Nanobody mutations against a DUF4162 domain

The target is a DUF4162 domain-containing protein from Micrococcaceae.

Target sequence: MDRINLRGSGNTSAAAAALKALPGVQHVDGGGTGLILTVQDGPSVMPAIVTGAGTAGMAVTSVEIARPDLESVFLHLTGKALRD

Starting nanobody, numbered sequentially: QVQLQESGGGLVQPGGSLRLSCAASGSDFSIDLMGWYRQVPGKERELVATIHNKDTKNFADSARGRFTISRGNAKNTVYLQMNNLKPEDTAVYYCWSLGLDPPGPSTWGQGTQVTVSS

The two are predicted to dock like this:
């Protein structure tokens, strides 16, 4: 699952509610000036997420994406495999 | 760095039309998502319309059916055609853009005033 961090201003609470209903969005957390989304495929859903936040009243000022990689998955599955 | 320059604002009578233009210039950033926000003094900026790099368009309810958005190819230019203008459309209109690969900060223009008054 990809994670998307939206920063912005305005009605982030309404944006969070609207974004939870979008296809490909599993979880939305946060508030204030930022939302953190857990999504199936970050690049494919990102235009809808930014636009959806905007129509709900959140003006998006930045977007960051964190995607799983082999190192992250490897460390998660094995934990401390590289210690010994 | 991307820089955005709006043009085409002005004074128009109710029922009239205006076309806003936004030209993007500057660095090599990919500009996948562009659009327009507007702001009435004392209120938050509100989204008017967006266009994704593949001609996917979205509109706020207040704009749907009256406004159209389009994108010029080689110049990274976006147009907002506003028809059947109403006094409540009076605002400063800001061009806005966001690169999606890689994502990063959005870019805002300086704004162009649209005034709808008899």

All structures and effects on binding here come from computer prediction, and none is measured.

1. Q: What do W96K and L100I in the nanobody's CDR3 do? A: Predicted binding is greatly reduced, with no reliable complex. Binder Trp96 covers target Val50 and hydrogen-bonds to the target's Val60 backbone, while binder Leu100 rests on target Met46 and Pro47. Lysine may put a charge in nonpolar surroundings, though isoleucine could also contribute.

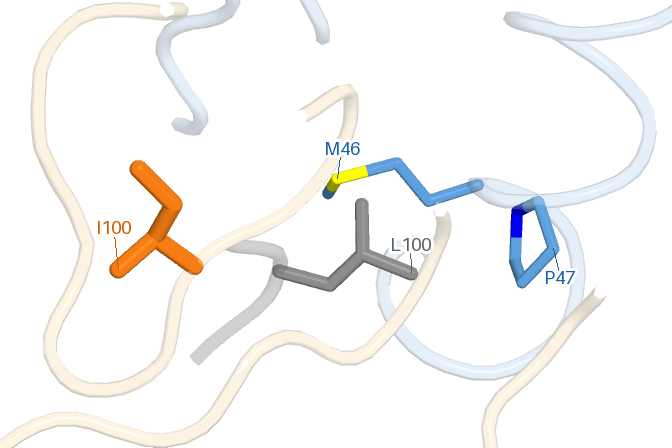
L100I overlaid on the starting pose near target Met46 and Pro47, with the old side chain gray, the new orange and target residues blue. In every panel, a dashed line is a polar contact in that particular model; only those that persist from model to model count as bonds in the text.

2. Q: How do P102R, P103G, G104Y and S106I in CDR3 fare? A: Predicted binding is improved, making this the incumbent. Binder Tyr104 takes over target Met46, Val63 and Ile65 from binder Pro103, and Ile106 lies along target Val60, Thr61 and Ser62. Binder Arg102 makes no lasting contact. Nonpolar packing seems to outweigh the loss of hydrogen bonds from binder Gly104, Ser106 and Trp96 to the target backbone, but no mutation earns the credit alone.

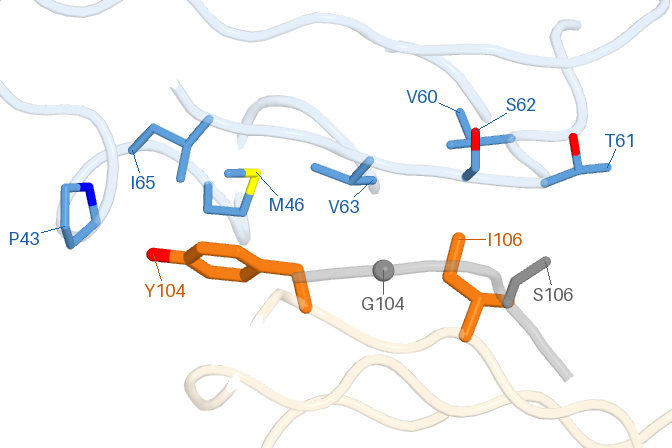
S106I and G104Y beside target Met46, Val60 to Val63, and Ile65.

3. Q: What follows from L33Y in CDR1 and T56S in CDR2? A: Predicted binding is sharply reduced, and the model cannot place the nanobody dependably. Binder Leu33 sits against target Pro47, whereas binder Thr56 has no regular partner, so crowding by tyrosine is the likelier cause.

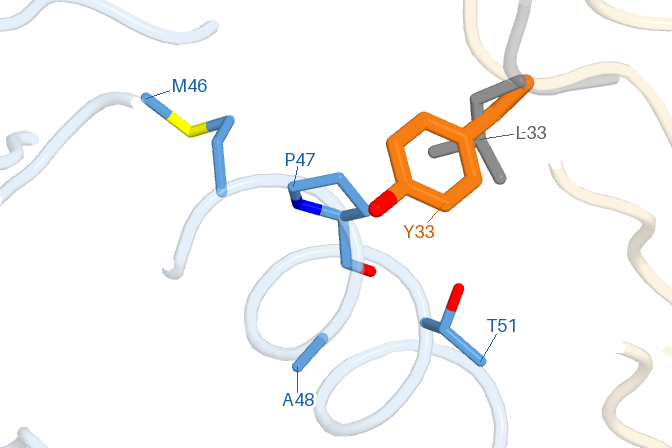
L33Y overlaid on the incumbent's pose near target Pro47 and Thr51.

4. Q: What happens with L98R and Y104G in CDR3? A: The pose becomes uncertain and predicted binding is much reduced. Arginine brings charge to where binder Leu98 meets target Val50, and glycine removes the ring covering target Met46, Val63 and Ile65. Either could spoil this hydrophobic contact.

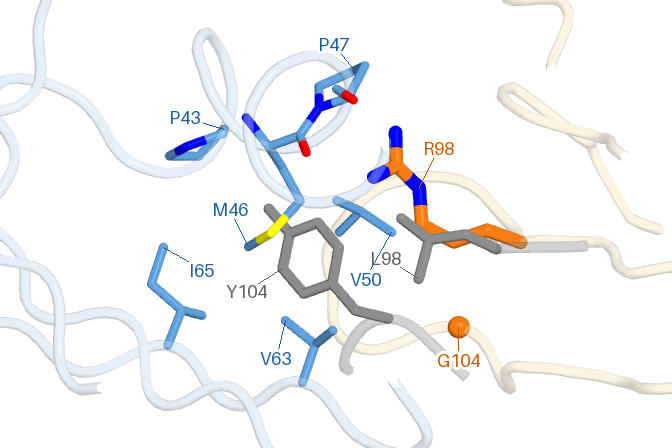
L98R and Y104G overlaid on the incumbent's pose near target Met46, Val50 and Val63.

5. Q: How does a design with L33K, L100F, Y104W and I106F compare? A: Predicted binding is heavily reduced, with no trustworthy pose. Binder Leu33 and Leu100, both touching target Pro47, become charged and bulkier respectively. Larger side chains also replace binder Tyr104 and Ile106 along the target's strand. Charge and crowding are both plausible causes.

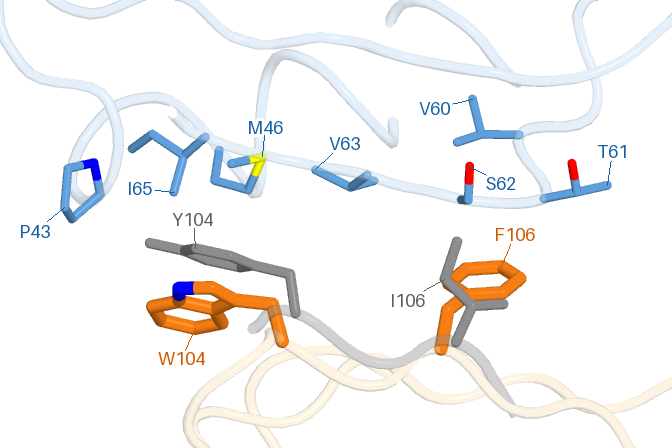
I106F and Y104W overlaid on the incumbent's pose near target Met46 and Val60 to Val63.

6. Q: What about L33V, F59S, L98Y and I106Y? A: Predicted binding is greatly reduced, and no convincing complex forms. Binder Leu33 is shortened beside target Pro47, and binder Phe59, which only grazes target Thr55, loses its ring. The tyrosines may be too large for the places binder Leu98 and Ile106 fill at target Val50 and Val60 to Ser62.

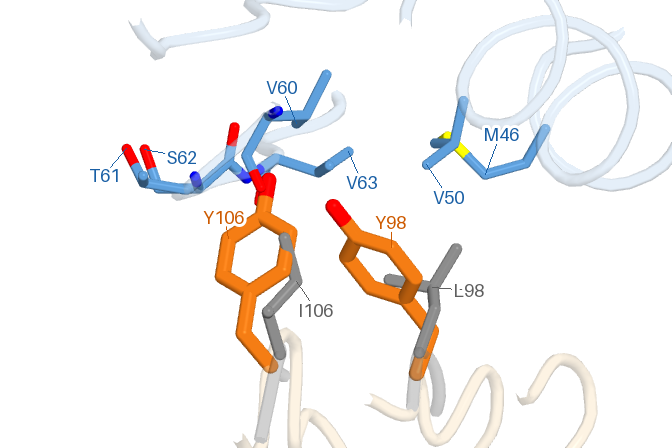
I106Y and L98Y overlaid on the incumbent's pose near target Val50 and Val60 to Val63.

7. Q: What is the effect of W96Q and P105I in CDR3? A: Predicted binding is improved, and this design becomes the incumbent. Binder Gln96 gives up tryptophan's contact with target Val50 but restores the hydrogen bond to the target's Val60 backbone. Binder Ile105 has no steady partner. Elsewhere, binder Tyr37 reaches target Gly54, binder Asn58 bonds to target Thr55 and binder Leu98 gains target Met46, though binder Leu47 and Leu100 lose contacts. The slimmer amide may let the surfaces settle together.

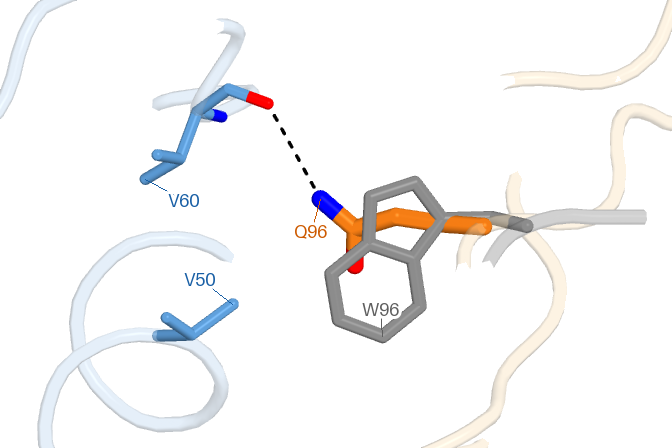
W96Q beside target Val50 and Val60.

8. Q: How do T50D in CDR2 and I106H in CDR3 fare? A: Predicted binding is severely reduced, leaving the pose unresolved. Binder Thr50 touches and hydrogen-bonds to target Thr51, while binder Ile106 now spans target Val50 and Val60 to Val63. A charge at the first site or a polar ring at the second probably suits these uncharged surfaces poorly.

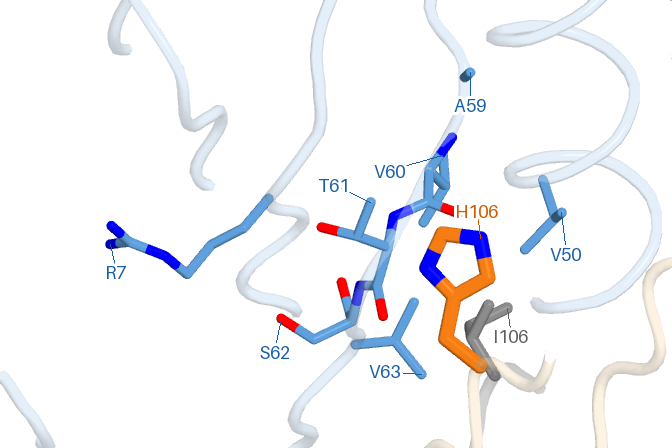
I106H overlaid on the incumbent's pose near target Val50 and Val60 to Val63.

9. Q: What do L98V and Y104I do? A: Predicted binding is greatly reduced. Binder Val98 keeps target Val50 but falls short of Met46 and Pro47. Binder Ile104 keeps target Met46 and Val63, trading Pro43 for Ile65, and binder Ile106 loses target Val50. Both replacements are hydrophobic, suggesting that size and shape matter too.

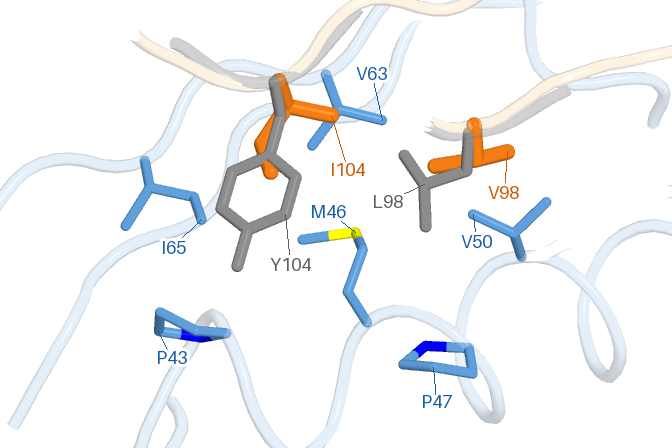
Y104I and L98V near target Pro43, Met46, Pro47, Val50 and Val63.

10. Q: What comes of N58T in CDR2 with L98I? A: Predicted binding is reduced. Binder Thr58 still touches target Thr51 but lacks asparagine's hydrogen bond to target Thr55, and binder Thr50 stops bonding to target Thr51. Binder Ile98, like valine, reaches only target Val50, so branching near the backbone may cost it leucine's reach.

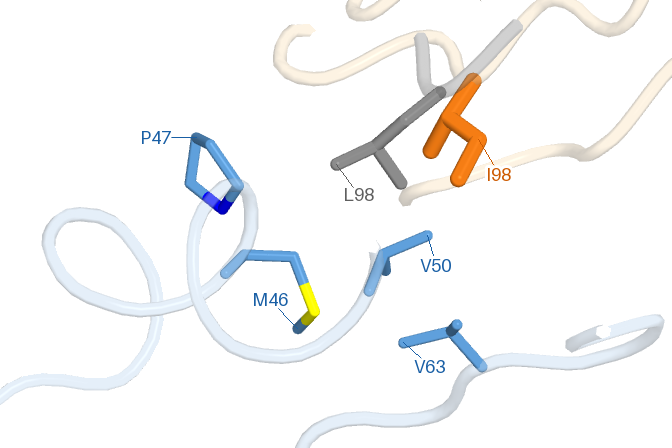
L98I near target Met46, Pro47 and Val50.

11. Q: How does the combination L33H, H52M, L98Q and Y104G perform? A: Predicted binding is drastically reduced, without a credible pose. Polar groups replace binder Leu33 and Leu98 beside target Val50, binder His52 loses its ring at target Pro47, and binder Tyr104 loses its side chain at target Met46. Lost nonpolar packing is a likely cause, though the mutations cannot be separated.

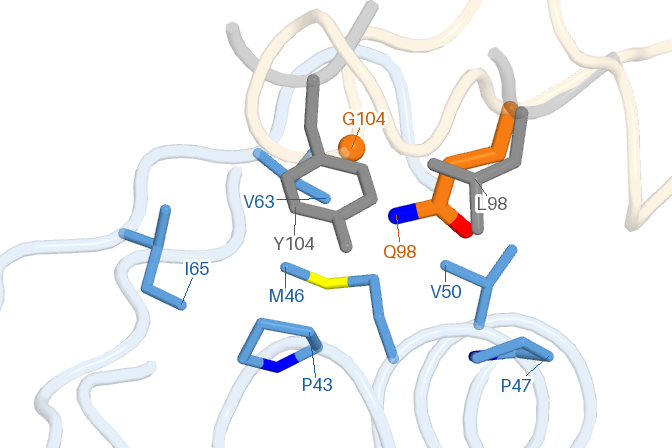
L98Q and Y104G overlaid on the incumbent's pose near target Met46, Val50 and Val63.

12. Q: What results from H52T in CDR2 and I106S? A: Predicted binding is much reduced, and the nanobody's placement is unreliable. Threonine may not reach target Pro47 as binder His52 does, and serine offers less surface to target Val50 and Val60 to Val63. Binder Ser106 hydrogen-bonds to that strand in the starting design, but within a different CDR3 loop.

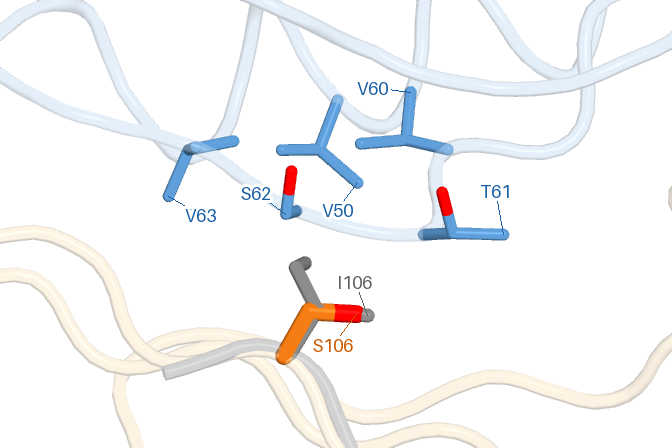
I106S overlaid on the incumbent's pose near target Val50 and Val60 to Val63.

13. Q: What do D32L in CDR1 and N53D in CDR2 do? A: Predicted binding is improved, so both mutations join the incumbent. Binder residue 32 only brushes target Pro47 before and after, and binder residue 53 never holds a contact. Binder Leu47 regains target Thr55, while binder Leu98 and Tyr104 lose target Val50 and Pro43 respectively. These contacts do not explain the gain.

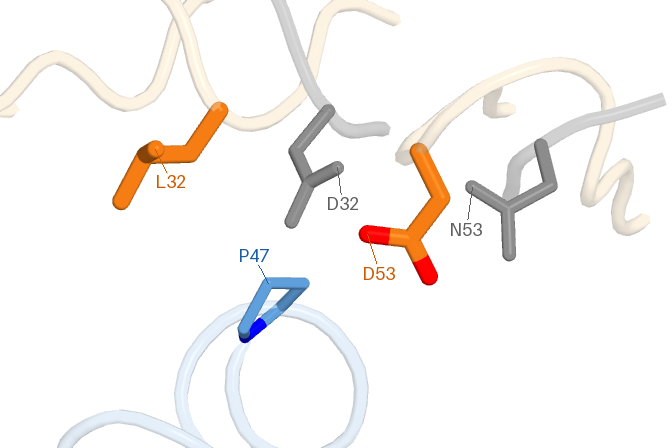
D32L and N53D with target Pro47.

14. Q: How do L32M and L33W in CDR1 compare? A: Predicted binding is greatly reduced. Binder Met32 does settle against target Pro47, and binder Trp33 keeps Pro47 while adding target Val50 and a hydrogen bond to target Thr51. However, binder Thr50 loses target Thr51 entirely, and binder Tyr37 loses target Gly54. The large indole may displace more useful contacts than it supplies.

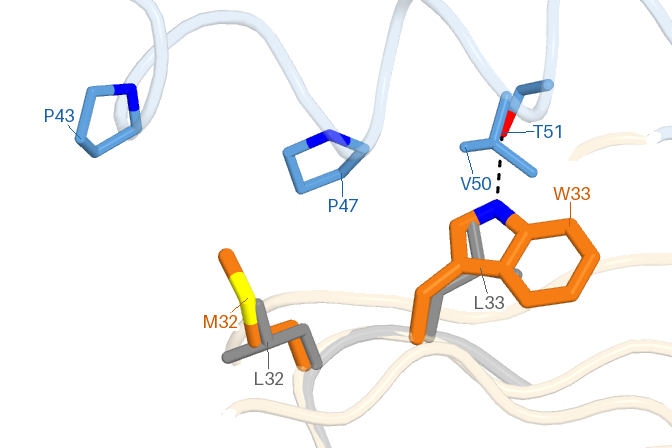
L33W and L32M near target Pro47, Val50 and Thr51.

15. Q: What happens with Q96N and Y104H? A: Predicted binding is strongly reduced. Binder Asn96, one carbon shorter, misses the target's Val60 backbone. Binder His104 merely skims target Val63, where tyrosine covers Met46, Val63 and Ile65. Binder Tyr37, Asn58 and Trp108 also lose interactions. Similar chemistry apparently cannot make up for shorter reach.

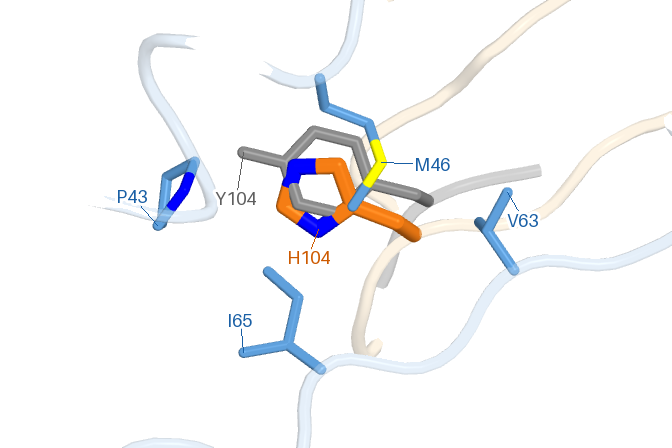
Y104H near target Met46, Val63 and Ile65.

16. Q: What is the effect of Q96W and D101G in CDR3? A: Predicted binding is reduced. Binder Trp96 returns to target Val50 but lacks glutamine's bond to the target's Val60 backbone. Binder Thr50 and Asn58 lose their hydrogen bonds, and binder Tyr37 leaves target Gly54. Binder residue 101 has no lasting contact either way, so the result supports glutamine at 96, though glycine could alter the loop.

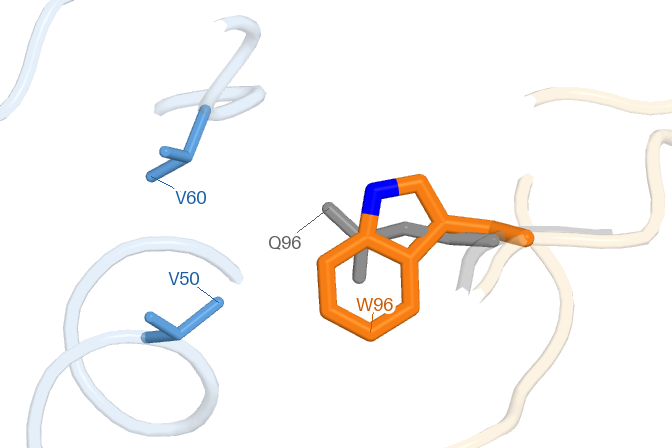
Q96W beside target Val50 and Val60.

Design 13 is the best overall, with a confidently modelled interface and predicted binding greatly improved over the start. It carries D32L, N53D, W96Q, P102R, P103G, G104Y, P105I and S106I.

Final sequence: QVQLQESGGGLVQPGGSLRLSCAASGSDFSILLMGWYRQVPGKERELVATIHDKDTKNFADSARGRFTISRGNAKNTVYLQMNNLKPEDTAVYYCQSLGLDRGYIITWGQGTQVTVSS

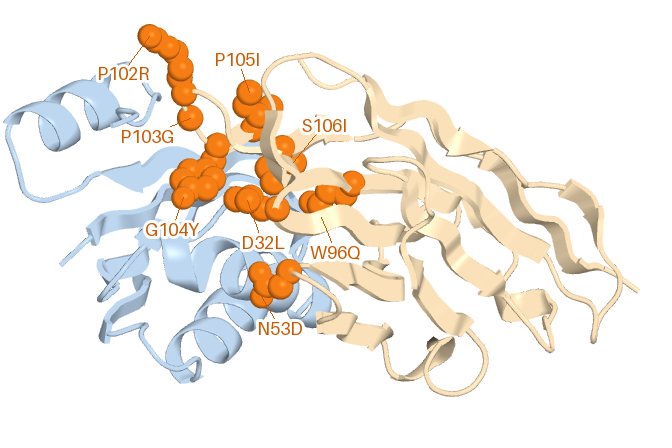
The final complex, with the target pale blue, the binder pale orange and side chains that differ from the start as orange spheres.

The predictions favor close-fitting hydrophobic cover over the target's helix and neighboring strand. That means binder Leu33 at target Pro47, binder Leu98 at target Met46 and Pro47, binder Tyr104 across target Met46, Val63 and Ile65, and binder Ile106 along target Val50 and Val60 to Val63. Binder His52 adds a ring against target Pro47, while framework Tyr37 and Leu47 meet the helix around target Gly54.

They also favor neutral hydrogen-bonding groups of suitable length: binder Thr50 to target Thr51, binder Asn58 to target Thr55, and binder Gln96 and Trp108 to the target's Val60 backbone. They disfavor charge on the nonpolar patch, aromatic rings at binder positions 33, 98 and 106, valine or isoleucine at 98, and smaller side chains at 104 and 106. Because every design combines mutations, these single-position preferences remain inferences.